Our target is a HAD family phosphatase from Clostridia. The site of interest combines a hydrophobic patch of tryptophan, tyrosine and methionines with polar loops and a scattering of charged side chains.

Here is the target: MSLRLVIFDVDGLLLDTERVWKCAWQETTGFLHLQIAPEQFDRLIGRNGQDYQDRLKDILKDQCGVEEFMNEMRRIGMEKLKTELRLKPGAVELLKYLSGAGIERAIATATERNLTEERLRRMGVDSYFQCVCCGDEIRRRKPFPDIYLKVLEMTGCPPKRALVLEDSPVGVEAAYRAGIPCIMIPDVIKPGPDERGRAECILNSLFEAKKKIEEKLHAENVVQ

And here is the starting design, an 86-residue minibinder: SRFSPFDLRRELAELRYFFDYFFGDFSFLDDIDLDDGEYTVAEDEYRGRPALAYVFVVGDQILILLQFPDGEVFFLFFDLSRRRRR

The predicted pose of the binder on its target:
């Protein structure tokens, strides 16, 4: 089946948002005058929910409350996202290649529409996407397939003619549940057995994804 | 008013983004209907600072946004469904 559509996640795939948050985390430590060895924050990588909060509480000890740290980190990090956010390497090259090859491009992101559109515009890539589906427009978030199924509905693309690019386990699971082939490009969360079994392949960068897609399209065009 | 103009929808969108990154399950915000007034607004005080408090309650989850006169925003989040540990 010939590829028609590539569906992009945003945070950790197109945009380097994790790097910005790591910088915000360290700046917050300095702003609050905390005595914390920088490597202690490695314990937070890939964590969320109560586990993240418990680990952060243990790191902070009695120097600072978790809520105070999280509020300051949010303020600092959200400002940095306005000024220091960058496209991941290979993003522009891949988008240009897909455009030149006549392959449609869509966004599937947990981020709200207004923030998503502002960031894509600021990065100069908003015009590459024919379809943008955002977190405020679906009922169930990844790992449920809802956002990917909505992209397929809006584009009229069959699942087997689409390809998802994702960095996260919940995103790979969502694509899998939607019946869409997925390439995983891990950011901060390493792939486990589930991702290795569900992703079509796991690559190290968007440059590698571009090369993989070039090979796929070449194989499709070799016809008797 | 001594409080700056406040775009509650934008603030919740930014907070949702932050929570999805660090808390992993913030879907209760999707159940809030801002147009139907499914939240309470009250003037209050936080650590000696006047604040405008926006209080959202969905099931056992409580979110409070505190707007200060200088435009600073703080959040407080409580999940009452969690059991105490011994």
């Amino acid at each position: 089946m010939s590829l028609r559509l590539v569906i992009f996640d945003v945070d950790g795939l197109l945009l380097d948002t994790e790097r910005v948050w790591k910088c915000a985390w360290q700046e917050t430590t300095g702003f609050l005058h905390l005595q914390i060895a920088p490597e202690q924050f490695d314990r937070l990588i890939g964590r969320n929910g109560q586990d993240y909060q418990d680990r952060l509480k243990d790191i902070l000890k009695d120097q600072c409350g978790v809520e105070e740290f999280m509020n300051e980190m949010r303020r600092i990090g959200m400002e940095k996202l306005k000024t220091e956010l960058r496209l991941k390497p290979g993003a522009v090259e891949l988008l240009k290649y897909l455009s030149g090859a006549g392959i449609e491009r869509a966004i599937a992101t947990a981020t709200e529409r207004n923030l998503t559109e502002e960031r894509l515009r600021r990065m100069g890539v908003d015009s590459y996407f024919q379809c943008v589906c955002c977190g405020d427009e679906i009922r169930r978030r990844k790992p449920f397939p809802d956002i990917y199924l909505k992209v397929l509905e809006m584009t009229g693309c069959p699942p087997k003619r689409a390809l998802v690019l994702e960095d996260s386990p919940v995103g790979v699971e969502a694509a899998y549940r939607a019946g869409i082939p997925c390439i995983m490009i891990p950011d901060v969360i390493k792939p486990g057995p589930d991702e290795r079994g569900r992703a079509e392949c796991i690559l190290n960068s968007l440059f590698e994804a571009k090369k993989k897609i070039e090979e796929k399209l070449h194989a499709e065009n070799v016809v008797q | 008013s001594r409080f700056s103009p406040f775009d509650l929808r934008r603030e919740l969108a930014e907070l949702r983004y932050f929570f999805d990154y660090f808390f992993g399950d913030f879907s209760f915000l999707d159940d809030i209907d801002l147009d139907d007034g499914e939240y309470t607004v009250a003037e209050d005080e936080y650590r000696g600072r006047p604040a405008l408090a926006y209080v959202f309650v969905v099931g056992d989850q409580i979110l409070i946004l505190l707007q200060f006169p200088d435009g600073e925003v703080f959040f407080l989040f409580f999940d009452l469904s969690r059991r105490r540990r011994r």

Every structure and binding effect I describe was computed, not measured. The binder began by laying its first helix across the site, while its fourth strand ran beside the target helix carrying Asn71 and Arg74. Each trial made two substitutions in the best design so far.

The first trial was F18L/L76M. Phe18, on the binder's first helix, sat against the target's Trp21, Met70, Met73 and Arg74, and Leu76, on its fourth strand, touched target Glu67. Once these substitutions were made, the binder was predicted to grip more loosely than the start. Met76 still reached Glu67, but Leu18 lost both methionines, so it was probably too small for that patch.

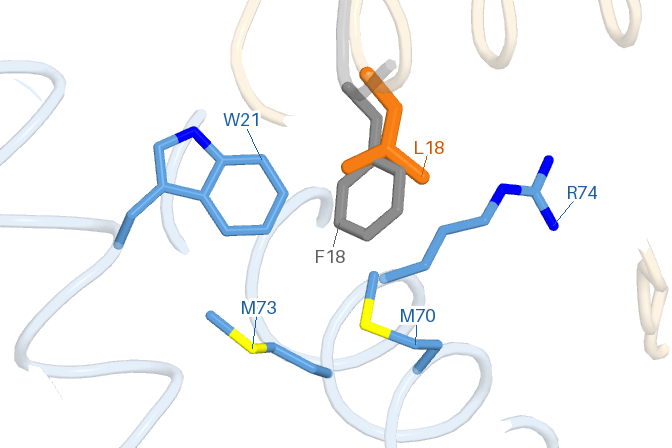
F18L beside target Trp21, Met70, Met73 and Arg74, with the old side chain gray, the new one orange and the target blue. Here and below, any dashes link polar atoms that lie close in one sampled model; the discussion ignores those that don't recur across predictions.

Next came F23V/D30E. Binder Phe23 leaned on target Gln53 and Met70 and shared a backbone hydrogen bond with Gly49, while binder Asp30 formed a salt bridge with target Arg141. With this pair, the modelled complex seemed more loosely bound. Val23 made only a backbone hydrogen bond to Gln53, and Glu30 found no lasting partner. Either loss could have been responsible.

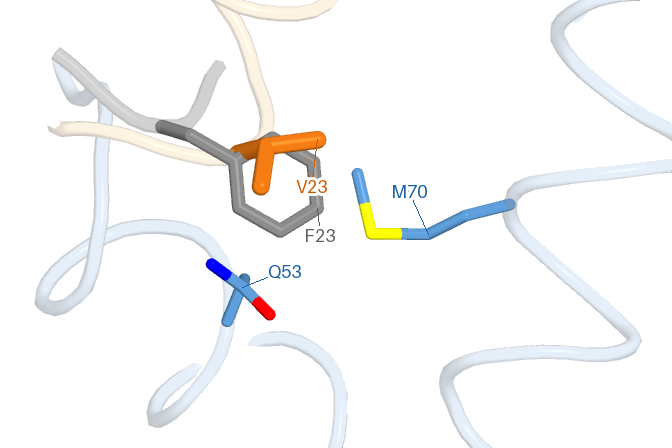
F23V near target Gln53 and Met70, with the old binder laid onto the new pose.

F18Q/Y21I changed binder Phe18 in the hydrophobic patch along with binder Tyr21, which touched target Asp11, Thr17, Glu18 and Trp21 and hydrogen-bonded to the Glu18 backbone. Under these substitutions, predicted affinity went down sharply. The binder could not be placed reliably, so I can only suggest that removing two rings around target Trp21 cost too much packing.

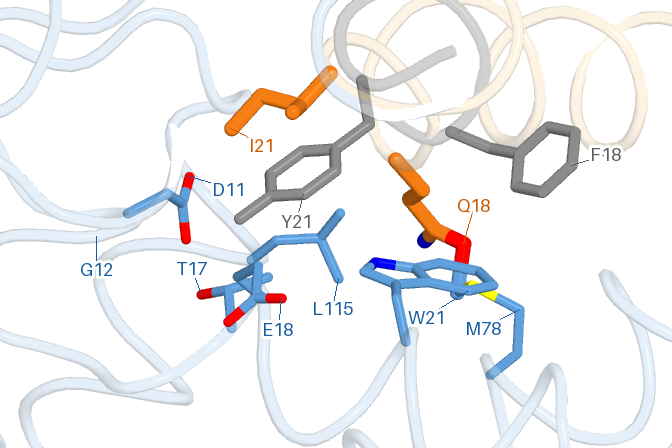
F18Q/Y21I among target residues including Asp11, Thr17, Glu18 and Trp21.

F18L/F23V combined two substitutions we have already met, replacing binder phenylalanines that both touched target Met70. Honestly, this mutant looked like a big step backward in the prediction. No trustworthy pose emerged. Each substitution had fared less badly with its earlier partner, which suggests that their packing losses added up.

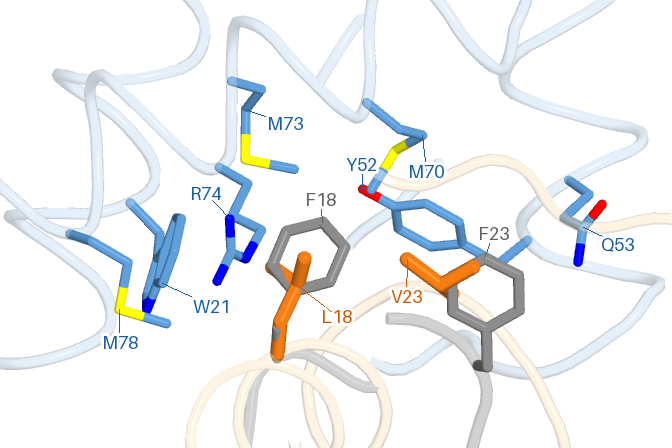
F18L/F23V with target Trp21, Tyr52, Gln53, Met70 and their neighbours.

Then came Y17W/F74I. Binder Tyr17 hydrogen-bonded to target Asp11 and lay against Met78, Leu81, Thr111 and Arg119, and binder Phe74 rested on target Asn71. With both replaced, the binder was expected to hold on more loosely. Ile74 kept its contact, and Trp17 packed broadly and hydrogen-bonded to Thr111, but it left Asp11 and Arg119. The binder's Tyr21 hydrogen bond and Asp30 salt bridge also disappeared, perhaps because the bulkier ring shifted the helix.

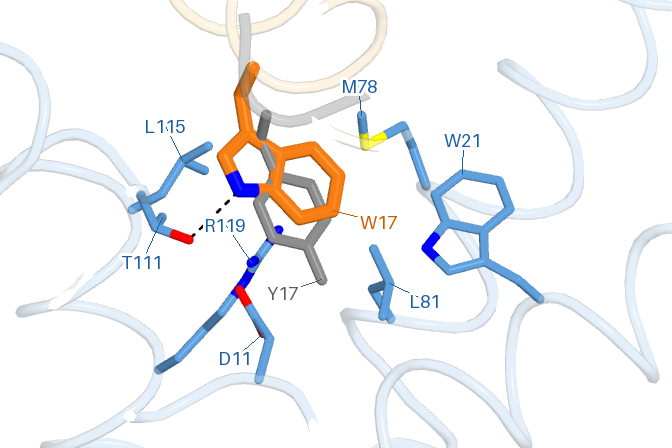
Y17W amid target Asp11, Trp21, Met78, Leu81, Thr111, Leu115 and Arg119.

E11L/F74W revisited the ring on target Asn71 and changed binder Glu11, which only grazed target Arg74. Here the computed complex seemed about as tightly bound as before, so the starting design stayed. Leu11 remained marginal, and Trp74 added a contact with target Glu68 that apparently bought little.

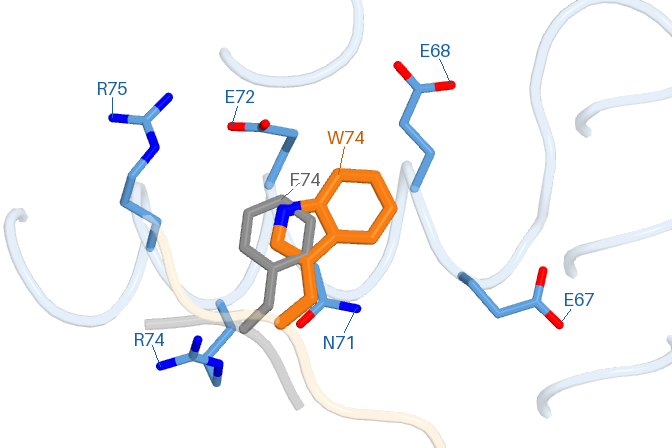
F74W beside target Glu67, Glu68, Asn71, Glu72, Arg74 and Arg75.

F23L/F75Q altered the ring on target Gln53 and Met70, together with binder Phe75, which lay against target Asn71 and Arg74 and hydrogen-bonded to Asn71 through its backbone. Computed affinity fell steeply. There was no dependable pose to inspect, though a flexible, polar glutamine may have been a poor stand-in for the strand's flat ring.

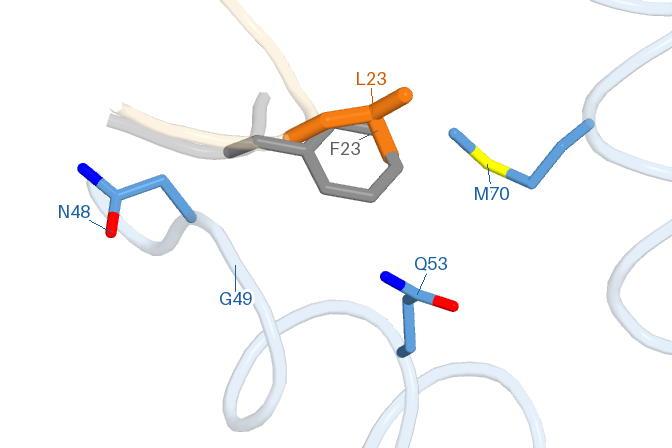
F23L near target Asn48, Gly49, Gln53 and Met70.

Y17E/F23M replaced the tyrosine between target Asp11 and Arg119 and, again, the phenylalanine on Gln53 and Met70. This mutant looked like an improvement in predicted binding, and it became the best design so far. Glu17 formed a salt bridge with Arg119, Met23 kept touching Gln53, and binder Tyr46 gained a hydrogen bond to target Glu67. The new charge pair plausibly outweighed both the nearby negative Asp11 and the loss of binder Tyr21's hydrogen bond, although neither substitution was tested alone.

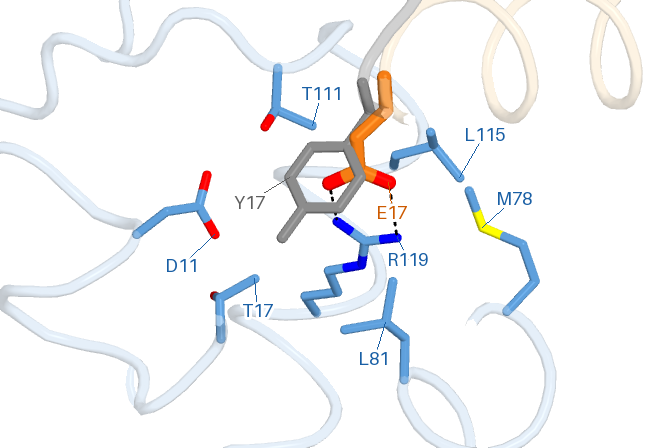
Y17E with target Asp11, Met78, Thr111, Arg119 and nearby residues.

On that background came F22Y/R47Q. Binder Phe22 nestled among target Trp21, Tyr52, Met70 and Met73, its backbone bonded to Gly49, and binder Arg47, in a loop, paired with target Glu68. Once they were changed, the modelled grip was looser than that of the best design so far. Tyr22 lost Met70, the salt bridge went, and so did the new Tyr46 bond. A hydroxyl may have suited this greasy patch poorly, but the missing charge could equally explain it.

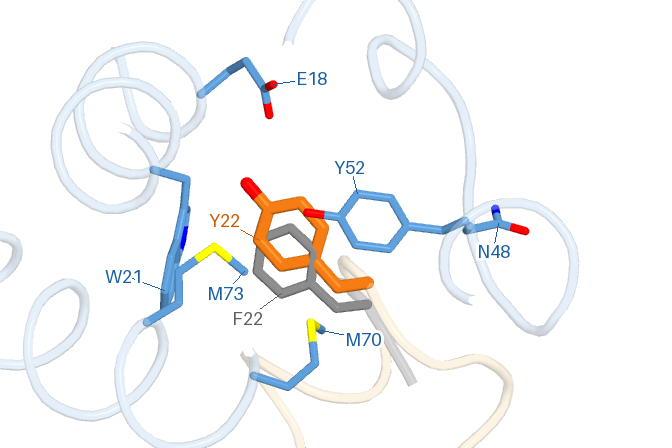
F22Y among target Glu18, Trp21, Asn48, Tyr52, Met70 and Met73.

E72N/F77Y took us to the fourth strand. Binder Glu72 formed a salt bridge with target Arg75 but also sat near the target's own Glu72, and binder Phe77 had no consistent contact. With this pair, the predicted complex seemed more tightly bound, and both were carried forward. Asn72 merely brushed Arg75, and Tyr77 stayed out of the interface. No new contact explained the gain, though relief of repulsion between the glutamates is a reasonable guess.

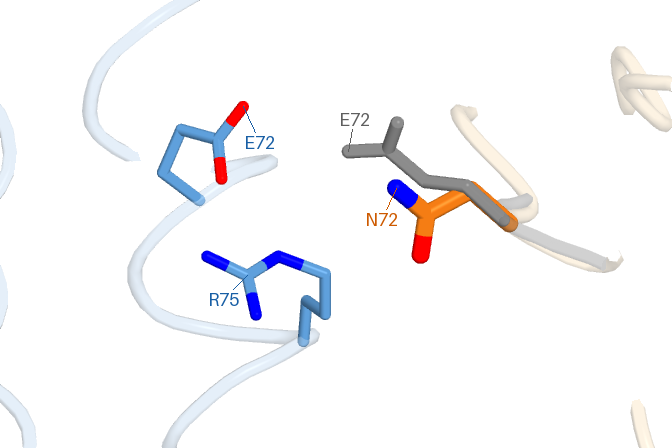
Binder E72N opposite target Glu72 and Arg75.

F22S/F75Y returned to binder Phe22, among target Trp21, Tyr52, Met70 and Met73, and binder Phe75, on target Asn71 and Arg74. Under these substitutions, computed affinity went down. Tyr75 preserved the old ring's contacts, but Ser22 touched only Tyr52. Elsewhere, contacts with target Arg141 appeared while others, including the salt bridge to target Glu68, vanished. The likeliest reason is that a small, polar serine left the hydrophobic patch uncovered.

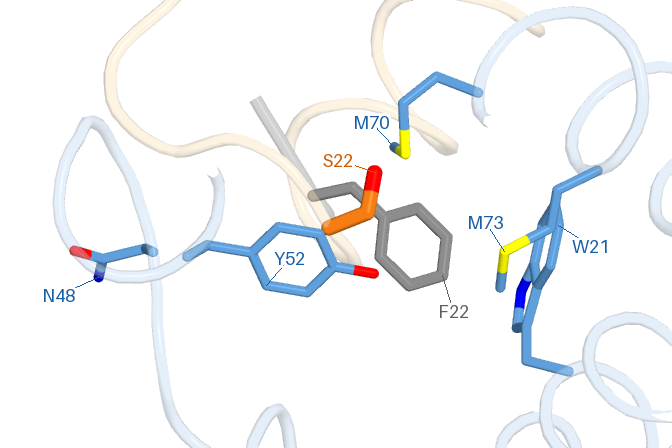
F22S among target Trp21, Asn48, Tyr52, Met70 and Met73.

In Y21H/F26P, binder Tyr21 had been resting on target Thr17, Glu18 and Trp21, while Phe26, in the binder's second helix, had no regular partner. The mutant looked like an improvement in the prediction, making this the best design so far. His21 touched the target only lightly, and Pro26 met target Arg141. Elsewhere, binder Arg10 reached target Leu115, binder Arg16 hydrogen-bonded to the target's Ala110 backbone, and the binder's Asp20 backbone bonded to target Asn48. Perhaps the two smaller residues let the first helix settle against the target's loops.

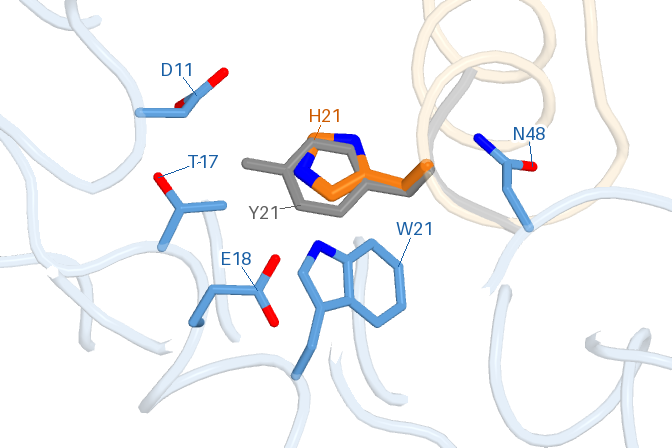
Y21H beside target Asp11, Thr17, Glu18, Trp21 and Asn48.

E14D/R16D changed two charged residues on that first helix. Binder Glu14 lay against target Met78 and Leu115, and binder Arg16 hydrogen-bonded to the target backbone at Ala110 and Gly135. Once both became aspartate, the binder was predicted to grip far more loosely. Its position was too uncertain to read contacts from. Aspartate is shorter than either original and cannot donate arginine's hydrogen bonds, which may account for the drop.

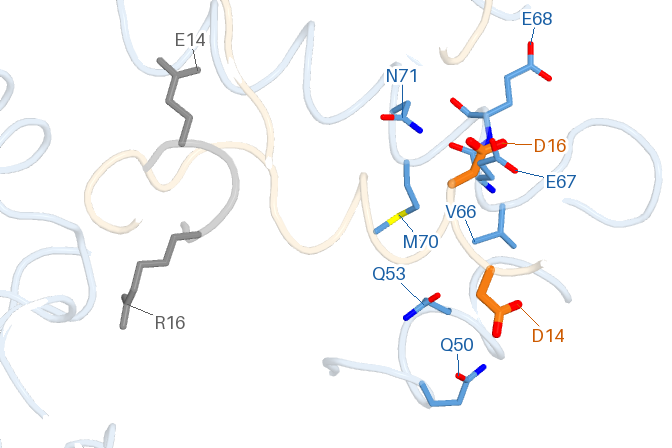
E14D/R16D laid onto the earlier design's pose, with target Gln50, Gln53, Val66, Glu67, Glu68, Met70 and Asn71 drawn.

F22M/M23L replaced binder Phe22, in the hydrophobic patch, and its neighbour Met23, which touched target Gln53 and bonded through its backbone to target Asn48. With this pair, the modelled complex seemed much more loosely bound. Met22 lost target Met70 and the Gly49 hydrogen bond, and Leu23 picked up both while giving up its predecessor's partners. Binder Arg10, Phe18 and Asp20 each lost a contact too, suggesting that the whole helix sat less well.

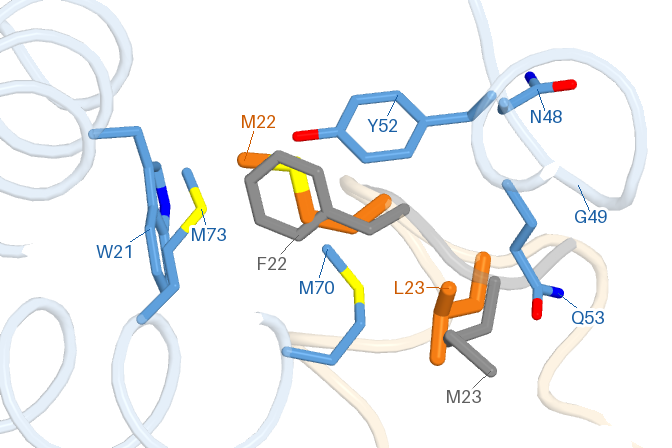
F22M/M23L with target Trp21, Asn48, Gly49, Tyr52, Gln53, Met70 and Met73.

L15D/F22L changed binder Leu15, which rested on target Arg74, along with the same ring among target Trp21, Tyr52, Met70 and Met73. Under these substitutions, predicted affinity plunged. No reliable pose was available to explain why. Leucine may have filled the patch incompletely, and aspartate may have sacrificed useful nonpolar contact with Arg74 despite its opposite charge.

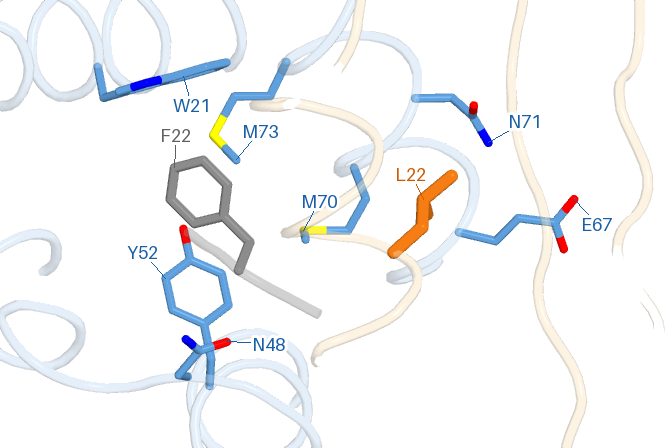
F22L laid onto the earlier design's pose, near target Trp21, Tyr52, Met70, Met73 and their neighbours.

The best design overall therefore carried Y17E/Y21H/F23M/F26P/E72N/F77Y. It was predicted to bind far better than the start, and its interface was modelled with confidence.

Here is its sequence: SRFSPFDLRRELAELREFFDHFMGDPSFLDDIDLDDGEYTVAEDEYRGRPALAYVFVVGDQILILLQFPDGNVFFLYFDLSRRRRR

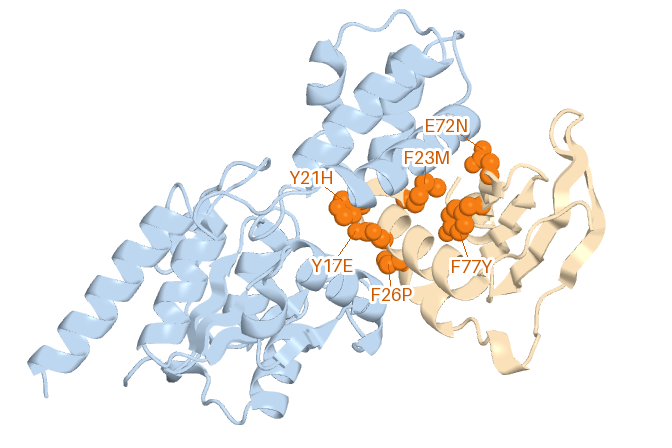
The whole final complex, with the target pale blue, the binder pale orange and the side chains that differ from the start as orange spheres.

So what does this target want from a binder? Because substitutions came in pairs, the lessons for single positions are inferences. The predictions favored a helix with phenylalanines at binder positions 18 and 22, together covering target Trp21, Tyr52, Met70 and Met73. Around that core, they favored long side chains on the binder: Glu14 against target Met78 and Leu115, Arg16 reaching the target backbone, and Glu17 pairing with target Arg119. Histidine at binder position 21, methionine at 23 and proline at 26 went with a close fit to the target's loops around Asn48 and Arg141.

Along the binder's fourth strand, the predictions favored aromatic rings at 74 and 75 against target Asn71, and a neutral residue at 72 opposite target Glu72. Binder Tyr46 and Arg47 supplied partners for target Glu67 and Glu68.

The things to avoid were tryptophan at binder position 17, valine or leucine at 23, glutamine at 75 and aspartates at 14 through 16. Above all, the predictions favored leaving binder Phe18 and Phe22 alone, since every variant that replaced either was computed to bind more weakly.